Designing an antibody Fv against silkworm TDRD12

The target is a segment of TDRD12, a putative ATP-dependent RNA helicase from Bombyx mori: LSKPKICWSQNKNTVKLKILIAGIEDYKLKIEDRAVAFSANHCDVEYGFKLELYGVVDVNKSRHSNKGQYVLVTMTKLMCRNWLALT

The site spans several strands and neighbouring loops, mixing basic side chains with small residues and accessible backbone.

Starting design: VH: QVQLVQSGAEVKKPGASVKVSCKAFGYTFTDYYMHWVRQAPGQGLEWVGWINPDSGGTNYAQKFQGRVTMTRDTSISTAYMELSRLRSDDTAVYYCARYDEYWDYGAFDIWGQGTMVTVSS VL: DIQMTQSPSSVSASVGDRVTIACRASQDISSYLNWYQQRPGKAPQLLIYAASSLQSGVPSRFSGSGSGTDFTLTINSLQPEDFATYYCQQYDSFPLTFGGGTKLEIK

Predicted complex (target, then binder):
């Protein structure tokens, strides 16, 4: 099970995660209060990971989409402050 | 000066192929995905696909899968789009366009001048 | 695929007029919406990105607004060079899709 490369950034309100798989056609992504899980089968490679997040996110105000060059996950923080790390 | 310069107009018969070139100037060619967008006469814009000039990886709209091939030559900063088994409804202006991407931003910020491809019997 | 519907398909206006053009997405695209201007015989040019941000070099008479599914492009004090076709384009989700265009004609 391959782990895709990821990058992340934040401001006080949001955490953004780039999942660096270009040209993906289909994927599964689940956002929970303190976790995010990803899986996809792309070009005969199975990808997946689960991250235990540093802080708590508001699942109902979080979203994800395929931007072509990557999958972007935008998670709204429950408490408006900077995290010391992603996990 | 950042610009994209495309090859000249082409007239083709049905069943033939066409290869359009797009040369980049004024920026690092491999830093930006190159997209191709076409526009039939009097019609709107239709996305054809993209190429990552760094890796050579491509992604095509389903409508063109199997008929389009996008390539590049990084030594001369040039992208190519080849469309095969041409039909009269492939008559269009074909644009290359640089896709500028940065986190939440994504846009076609630089476009080539367009290449008219006319398919007629 | 996300469908983008523009209205009106064409509009006639005079120099100095205020013109609005609408764009509707088939699903929530947040603010991931661009506007392009295409003058006759020319390639499209980026006008507005992120629904409301003006691209460098674009006159301040252009503005964009909206989020979610409903977006507007506004031209205040229409100039002769604004005679063109305007396209919205979403970049929320691949594949990228364009609106059908709005042709702005000078009376």
């Amino acid at each position: 099970l391959s782990k895709p490369k990821i990058c992340w950034s934040q401001n006080k309100n949001t955490v953004k995660l780039k999942i660096l798989i270009a040209g993906i056609e289909d994927y599964k992504l689940k956002i929970e209060d303190r976790a995010v899980a990803f899986s996809a089968n792309h070009c005969d490679v199975e990808y997946g990971f689960k991250l235990e997040l540093y802080g708590v996110v508001d699942v109902n105000k979080s979203r994800h989409s395929n931007k072509g060059q990557y999958v972007l996950v935008t998670m709204t923080k429950l408490m408006c402050r900077n995290w010391l790390a992603l996990t | 000066q950042v610009q994209l310069v495309q090859s000249g107009a082409e007239v083709k018969k049905p069943g033939a192929s066409v290869k359009v070139s797009c040369k980049a100037f004024g920026y690092t060619f491999t830093d930006y995905y190159m997209h191709w967008v076409r526009q039939a006469p009097g019609q709107g814009l239709e996305w054809v696909g993209w190429i990552n000039p760094d890796s050579g990886g491509t992604n095509y709209a389903q409508k063109f899968q199997g008929r389009v091939t996008m390539t590049r030559d990084t030594s001369i900063s040039t992208a190519y789009m080849e469309l095969s088994r041409l039909r009269s409804d492939d008559t269009a202006v074909y644009y290359c366009a640089r896709y500028d991407e940065y986190w939440d931003y994504g846009a076609f910020d630089i476009w080539g001048q367009g290449t008219m491809v006319t398919v007629s019997s | 695929d996300i469908q983008m519907t523009q209205s009106p398909s064409s509009v006639s206006a005079s120099v100095g007029d205020r013109v609005t053009i609408a764009c509707r997405a088939s699903q929530d695209i947040s603010s991931y919406l661009n506007w392009y201007q295409q003058r006759p015989g020319k390639a499209p040019q980026l006008l507005i990105y992120a629904a409301s941000s003006l691209q460098s070099g674009v006159p301040s008479r252009f503005s964009g607004s909206g989020s979610g599914t409903d977006f507007t492009l506004t031209i205040n004090s229409l100039q002769p060079e604004d005679f063109a076709t305007y396209y919205c384009q979403q970049y929320d989700s691949f594949p990228l899709t364009f609106g059908g265009g709005t042709k702005l004609e000078i009376k």

Structures and outcomes alike are computed, not measured, with each effect drawn from comparing predicted interfaces. H: and L: mark the binder's heavy and light chains, target residues carry no prefix, and numbering is sequential along each chain. The reference is the best design so far.

Trial 1. H:p.Gly57Tyr and L:p.Leu96Tyr replace residues without stable target contacts. Would I regret ordering them?

Prediction: Not really; binding is about unchanged, and the reference stays. The tyrosines pack against Ala22 and Lys67, respectively, and hydrogen-bond to their backbones, while H:Trp50 shifts off Gly23. Extra contacts need not mean a better design.

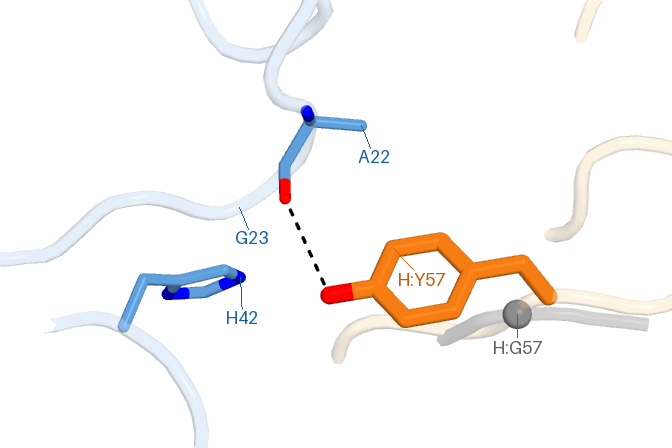
H:p.Gly57Tyr near Ala22 and Gly23, with the old residue gray, the new orange and the target blue. Here and below, any dashes link polar atoms that lie close in one sampled model; the discussion ignores those that don't recur across predictions.

Trial 2. H:p.Gly57Tyr returns with H:p.Asn59Lys and H:p.Tyr99Trp. The glycine makes no lasting contact, the asparagine grazes Gly23, and H:Tyr99 grazes Gln69. Good idea or bad?

Prediction: Good idea; modelled affinity rises sharply, and this becomes the reference. H:Tyr57 rests against Ala22, and H:Trp99 still only brushes Gln69. H:Lys59 hydrogen-bonds to the Gly23 backbone and forms a salt bridge with Glu25. That charge pairing plausibly helps, though no mutation is isolated.

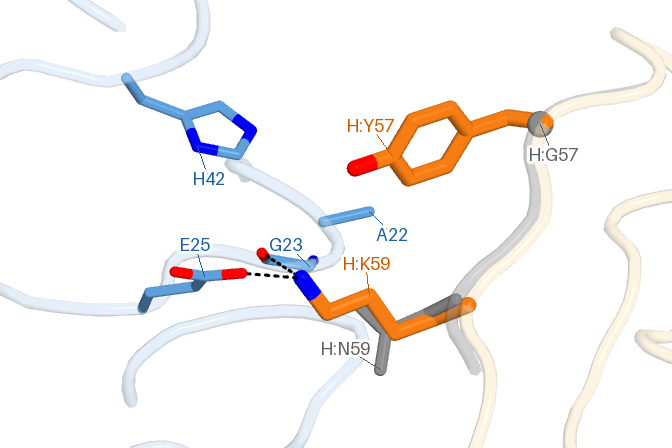
H:p.Asn59Lys and H:p.Gly57Tyr with Ala22, Gly23 and Glu25.

Trial 3. H:p.Tyr33Trp enlarges a ring lying against Gln69. True or false: the binder now binds less well than the reference.

Prediction: False; it should bind about as well, and the reference stands. The tryptophan also reaches Ala22, but L:Phe94 loses its packing against Asn66, perhaps offsetting this.

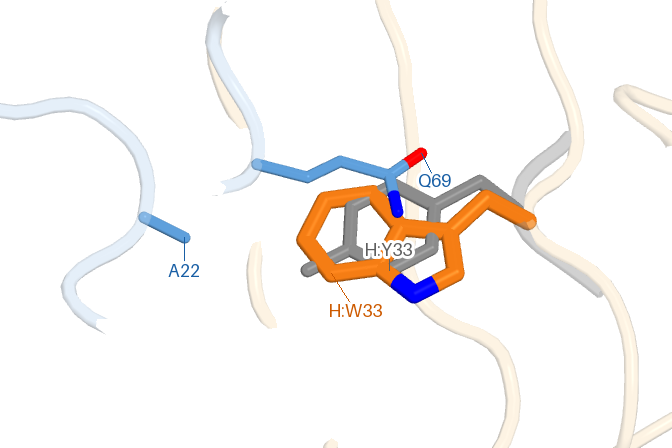
H:p.Tyr33Trp with Ala22 and Gln69.

Trial 4. L:Ser93 only skims Ser65 and Asn66. How is binding affected by L:p.Ser93Trp?

Prediction: Hardly at all, so the serine stays. The tryptophan covers His64, Ser65 and Asn66; the contacts do not explain why this brings no benefit.

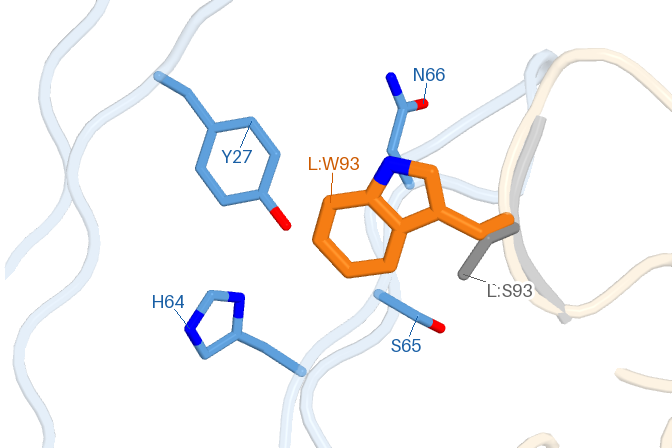
L:p.Ser93Trp with Tyr27, His64, Ser65 and Asn66.

Trial 5. H:Tyr33 meets Gln69, while L:Leu96 has no regular partner. After H:p.Tyr33Trp and L:p.Leu96Tyr, does the binder attach better?

Prediction: No, about as before, and neither is kept. H:Trp33 adds Ala22 and L:Tyr96 hydrogen-bonds to the Lys67 backbone, but H:Lys59 releases Gly23, possibly an even trade.

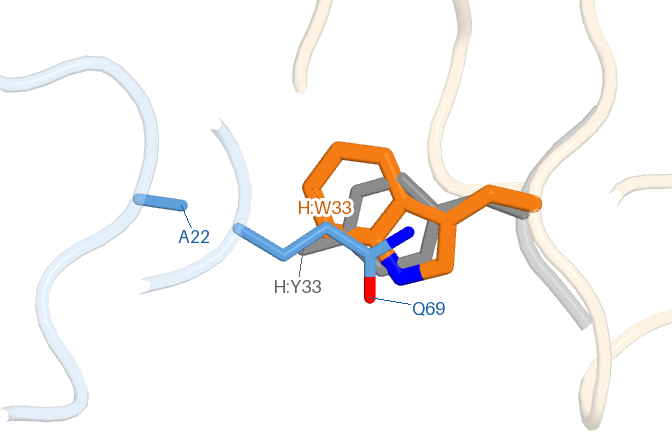
H:p.Tyr33Trp beside Ala22 and Gln69.

Trial 6. H:p.Trp103Glu removes a ring spread across Cys7, Trp8, Ser9, Lys16 and Lys18. Would I regret ordering it?

Prediction: Not really; computed binding holds, though the reference retains tryptophan. Glutamate loses the packing but preserves backbone hydrogen bonds with Lys18 and Tyr70. Those may matter more than the ring, or the nearby lysines may favor an acid enough to compensate.

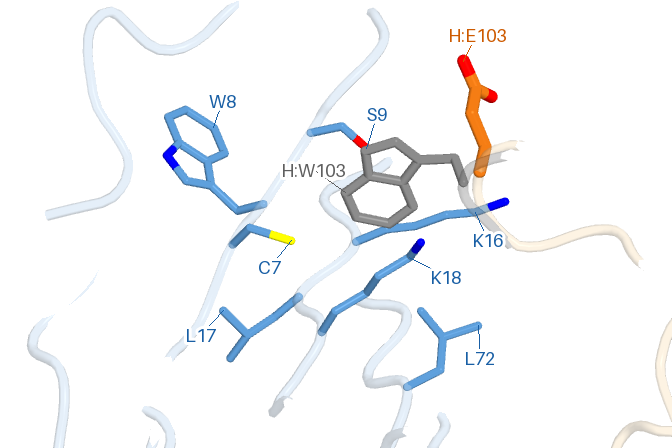
H:p.Trp103Glu with Cys7, Trp8, Ser9, Lys16 and Lys18.

Trial 7. H:p.Tyr33Trp, L:p.Ala51Ser and L:p.Ser93Trp replace, respectively, a Gln69 contact, a noncontacting residue and a light touch on Ser65 and Asn66. Good idea or bad?

Prediction: Good idea; expected affinity rises slightly, and all three enter the reference. H:Trp33 spans Ala22 and Gln69, L:Trp93 lies on Ser65 and Asn66, and L:Ser51 stays off the target. Neither tryptophan helps alone, so small packing gains may add up, or the serine may act indirectly.

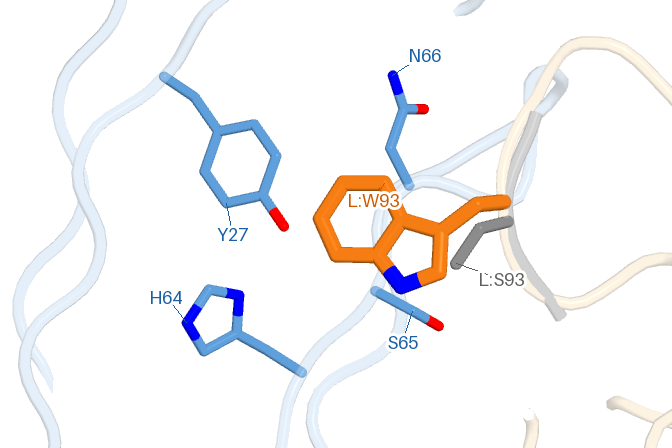
L:p.Ser93Trp beside Tyr27, His64, Ser65 and Asn66.

Trial 8. H:p.Tyr32His, H:p.Asp54Asn and L:p.Ala50Asp alter residues lacking persistent target contacts. True or false: binding falls below that of the reference.

Prediction: False; it is much the same, and none is adopted. The replacements do not engage the target either, which probably explains the result.

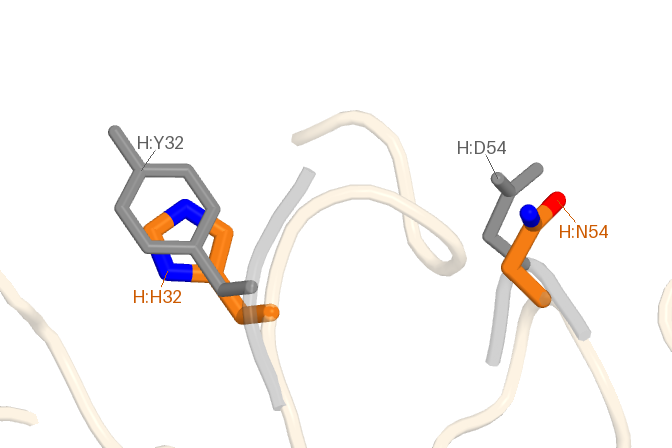
H:p.Tyr32His and H:p.Asp54Asn, with no target residue near enough to draw.

Trial 9. H:Asp31 has no consistent target partner. How is binding affected by H:p.Asp31Gly?

Prediction: It isn't, really, and the reference stays. Glycine finds no partner either. Elsewhere, L:Trp93 gains Tyr27 while H:Trp33 loses Ala22, shifts that may cancel.

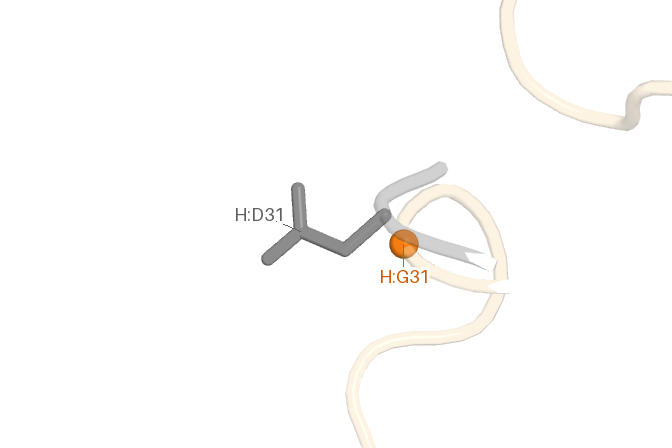
H:p.Asp31Gly, with no target residue close enough to show.

Trial 10. H:Glu101 hydrogen-bonds to Tyr70, H:Trp103 covers the strands around Trp8 and Lys18, and L:Asp92 pairs with Arg63 and Lys67 while bonding to Ser65. After H:p.Glu101Ile, H:p.Trp103Gln and L:p.Asp92Arg, does the binder attach better?

Prediction: No, far less well, and all three are discarded. The binder cannot be placed reliably, so its new contacts are unknown. Removing two acids and adding arginine opposite a basic surface is a likely cause, but individual effects cannot be separated.

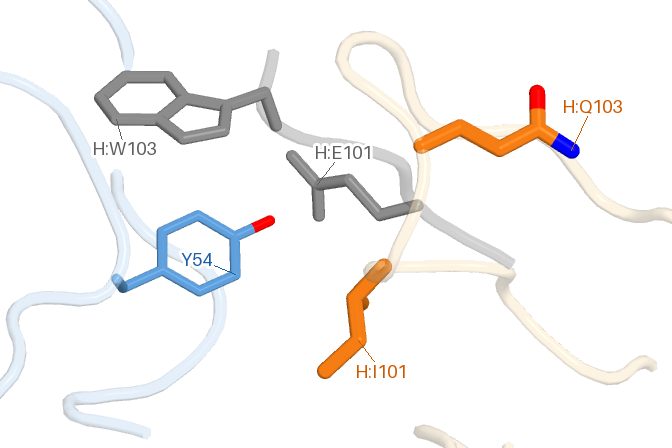
H:p.Trp103Gln and H:p.Glu101Ile with Tyr54, the old binder overlaid on the new pose.

Trial 11. H:p.Trp33Tyr shrinks the ring touching Ala22 and Gln69, while H:p.Ser55Glu and L:p.Leu96Tyr change unengaged residues. Would I regret this order?

Prediction: Not really; modelled binding barely moves, and the reference remains. H:Tyr33 loses Ala22, H:Glu55 finds no partner, and L:Tyr96 packs against Lys67 and bonds to its backbone. Gains and losses may balance.

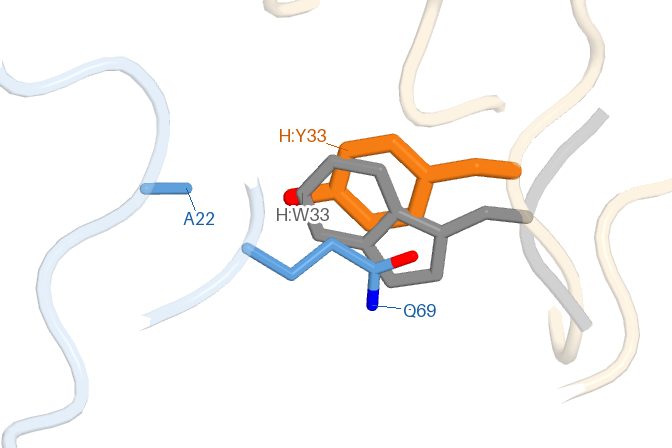
H:p.Trp33Tyr with Ala22 and Gln69.

Trial 12. H:p.Tyr102Asp and L:p.Leu96Tyr replace residues with no sustained hold on the target. Good idea or bad?

Prediction: Good idea; computed affinity rises, and both join the reference. L:Tyr96 hydrogen-bonds to the Lys67 backbone, as it does in three earlier combinations that bring no gain. H:Asp102 makes no stable contact, and L:Asp92 loses its Lys67 salt bridge, so contacts alone do not explain the improvement. Longer-range attraction between the new acid and the basic site may contribute.

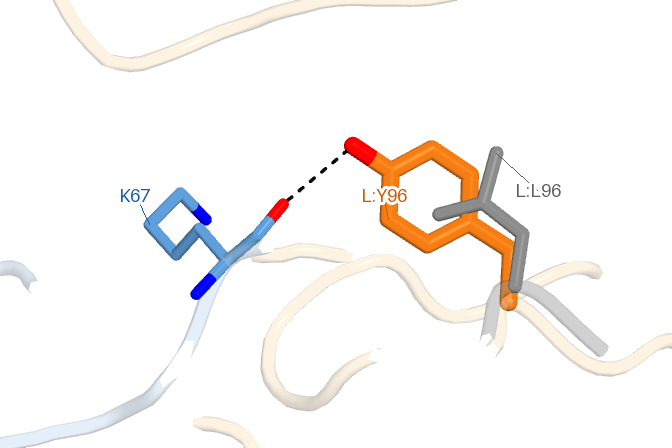
L:p.Leu96Tyr with Lys67.

Trial 13. H:Trp50 rests on Gly68 and Gln69, while H:Lys59 touches Gly23 and pairs with Glu25. True or false: with H:p.Trp50Tyr and H:p.Lys59Arg, the binder no longer binds as well as the reference.

Prediction: True; it is expected to bind far less well, and neither is kept. H:Arg59 preserves the lysine's contacts, whereas H:Tyr50 trades packing for a hydrogen bond to the Gly68 backbone. Losing the broad ring may be the problem, although arginine could share the blame.

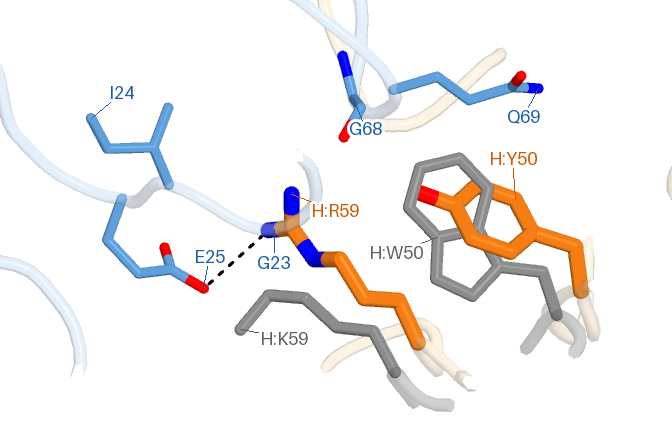
H:p.Lys59Arg and H:p.Trp50Tyr with Gly23, Glu25, Gly68 and Gln69.

Trial 14. L:Trp93 covers Tyr27, Ser65 and Asn66, while L:Phe94 sits on Gly68 and bonds backbone to backbone with Asn66. How is binding affected by L:p.Trp93Tyr and L:p.Phe94Leu?

Prediction: Very negatively, so the reference stands. L:Tyr93 retains only Ser65, while L:Leu94 keeps both contacts. Since serine at L:93 does about as well as tryptophan in trial 4, lost packing there may not be the whole reason. A flat ring may also fit against Gly68 better than branched leucine.

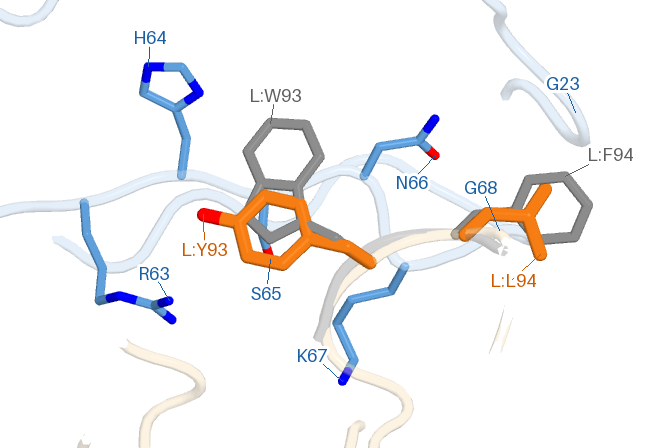
L:p.Trp93Tyr and L:p.Phe94Leu with Ser65, Asn66 and Gly68.

The best design comes from trial 12 and carries the mutations of trials 2, 7 and 12. It has a confidently modelled interface and is predicted to bind far better than the start: VH: QVQLVQSGAEVKKPGASVKVSCKAFGYTFTDYWMHWVRQAPGQGLEWVGWINPDSGYTKYAQKFQGRVTMTRDTSISTAYMELSRLRSDDTAVYYCARWDEDWDYGAFDIWGQGTMVTVSS VL: DIQMTQSPSSVSASVGDRVTIACRASQDISSYLNWYQQRPGKAPQLLIYASSSLQSGVPSRFSGSGSGTDFTLTINSLQPEDFATYYCQQYDWFPYTFGGGTKLEIK

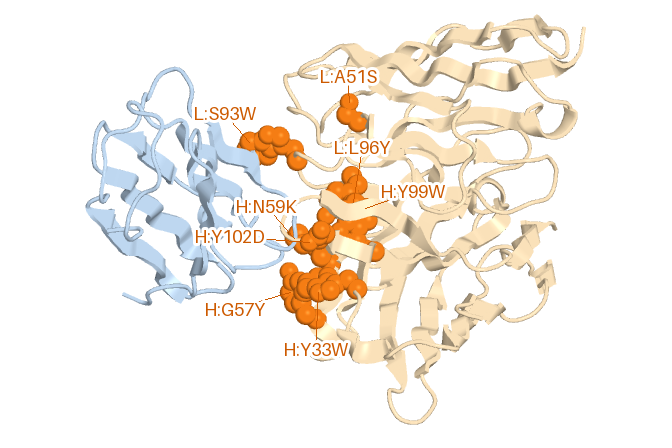
The final complex, with the target pale blue, the binder pale orange and side chains differing from the start as orange spheres.

The predictions favor broad aromatic rings against the target's small loop residues: H:Trp50 and L:Phe94 at Gly68, and H:Tyr57 at Ala22 and Gly23. H:Trp33 and L:Trp93 extend this packing, with a slight benefit seen only in combination. They also favor matched charges, with H:Lys59 facing Glu25, H:Asp104 facing Lys16 and L:Asp92 facing Arg63, perhaps aided by H:Asp102. Hydrogen bonds complete the interface, from H:Glu101 to Tyr70 and from the light chain, including L:Tyr96, to the stretch from Ser65 to Lys67. H:Trp103 packs widely, yet glutamate is tolerated there.

On the evidence of combined mutations, the predictions argue against replacing interface acids with hydrophobic or basic residues, and against seemingly conservative paired swaps at H:50 and H:59 or at L:93 and L:94.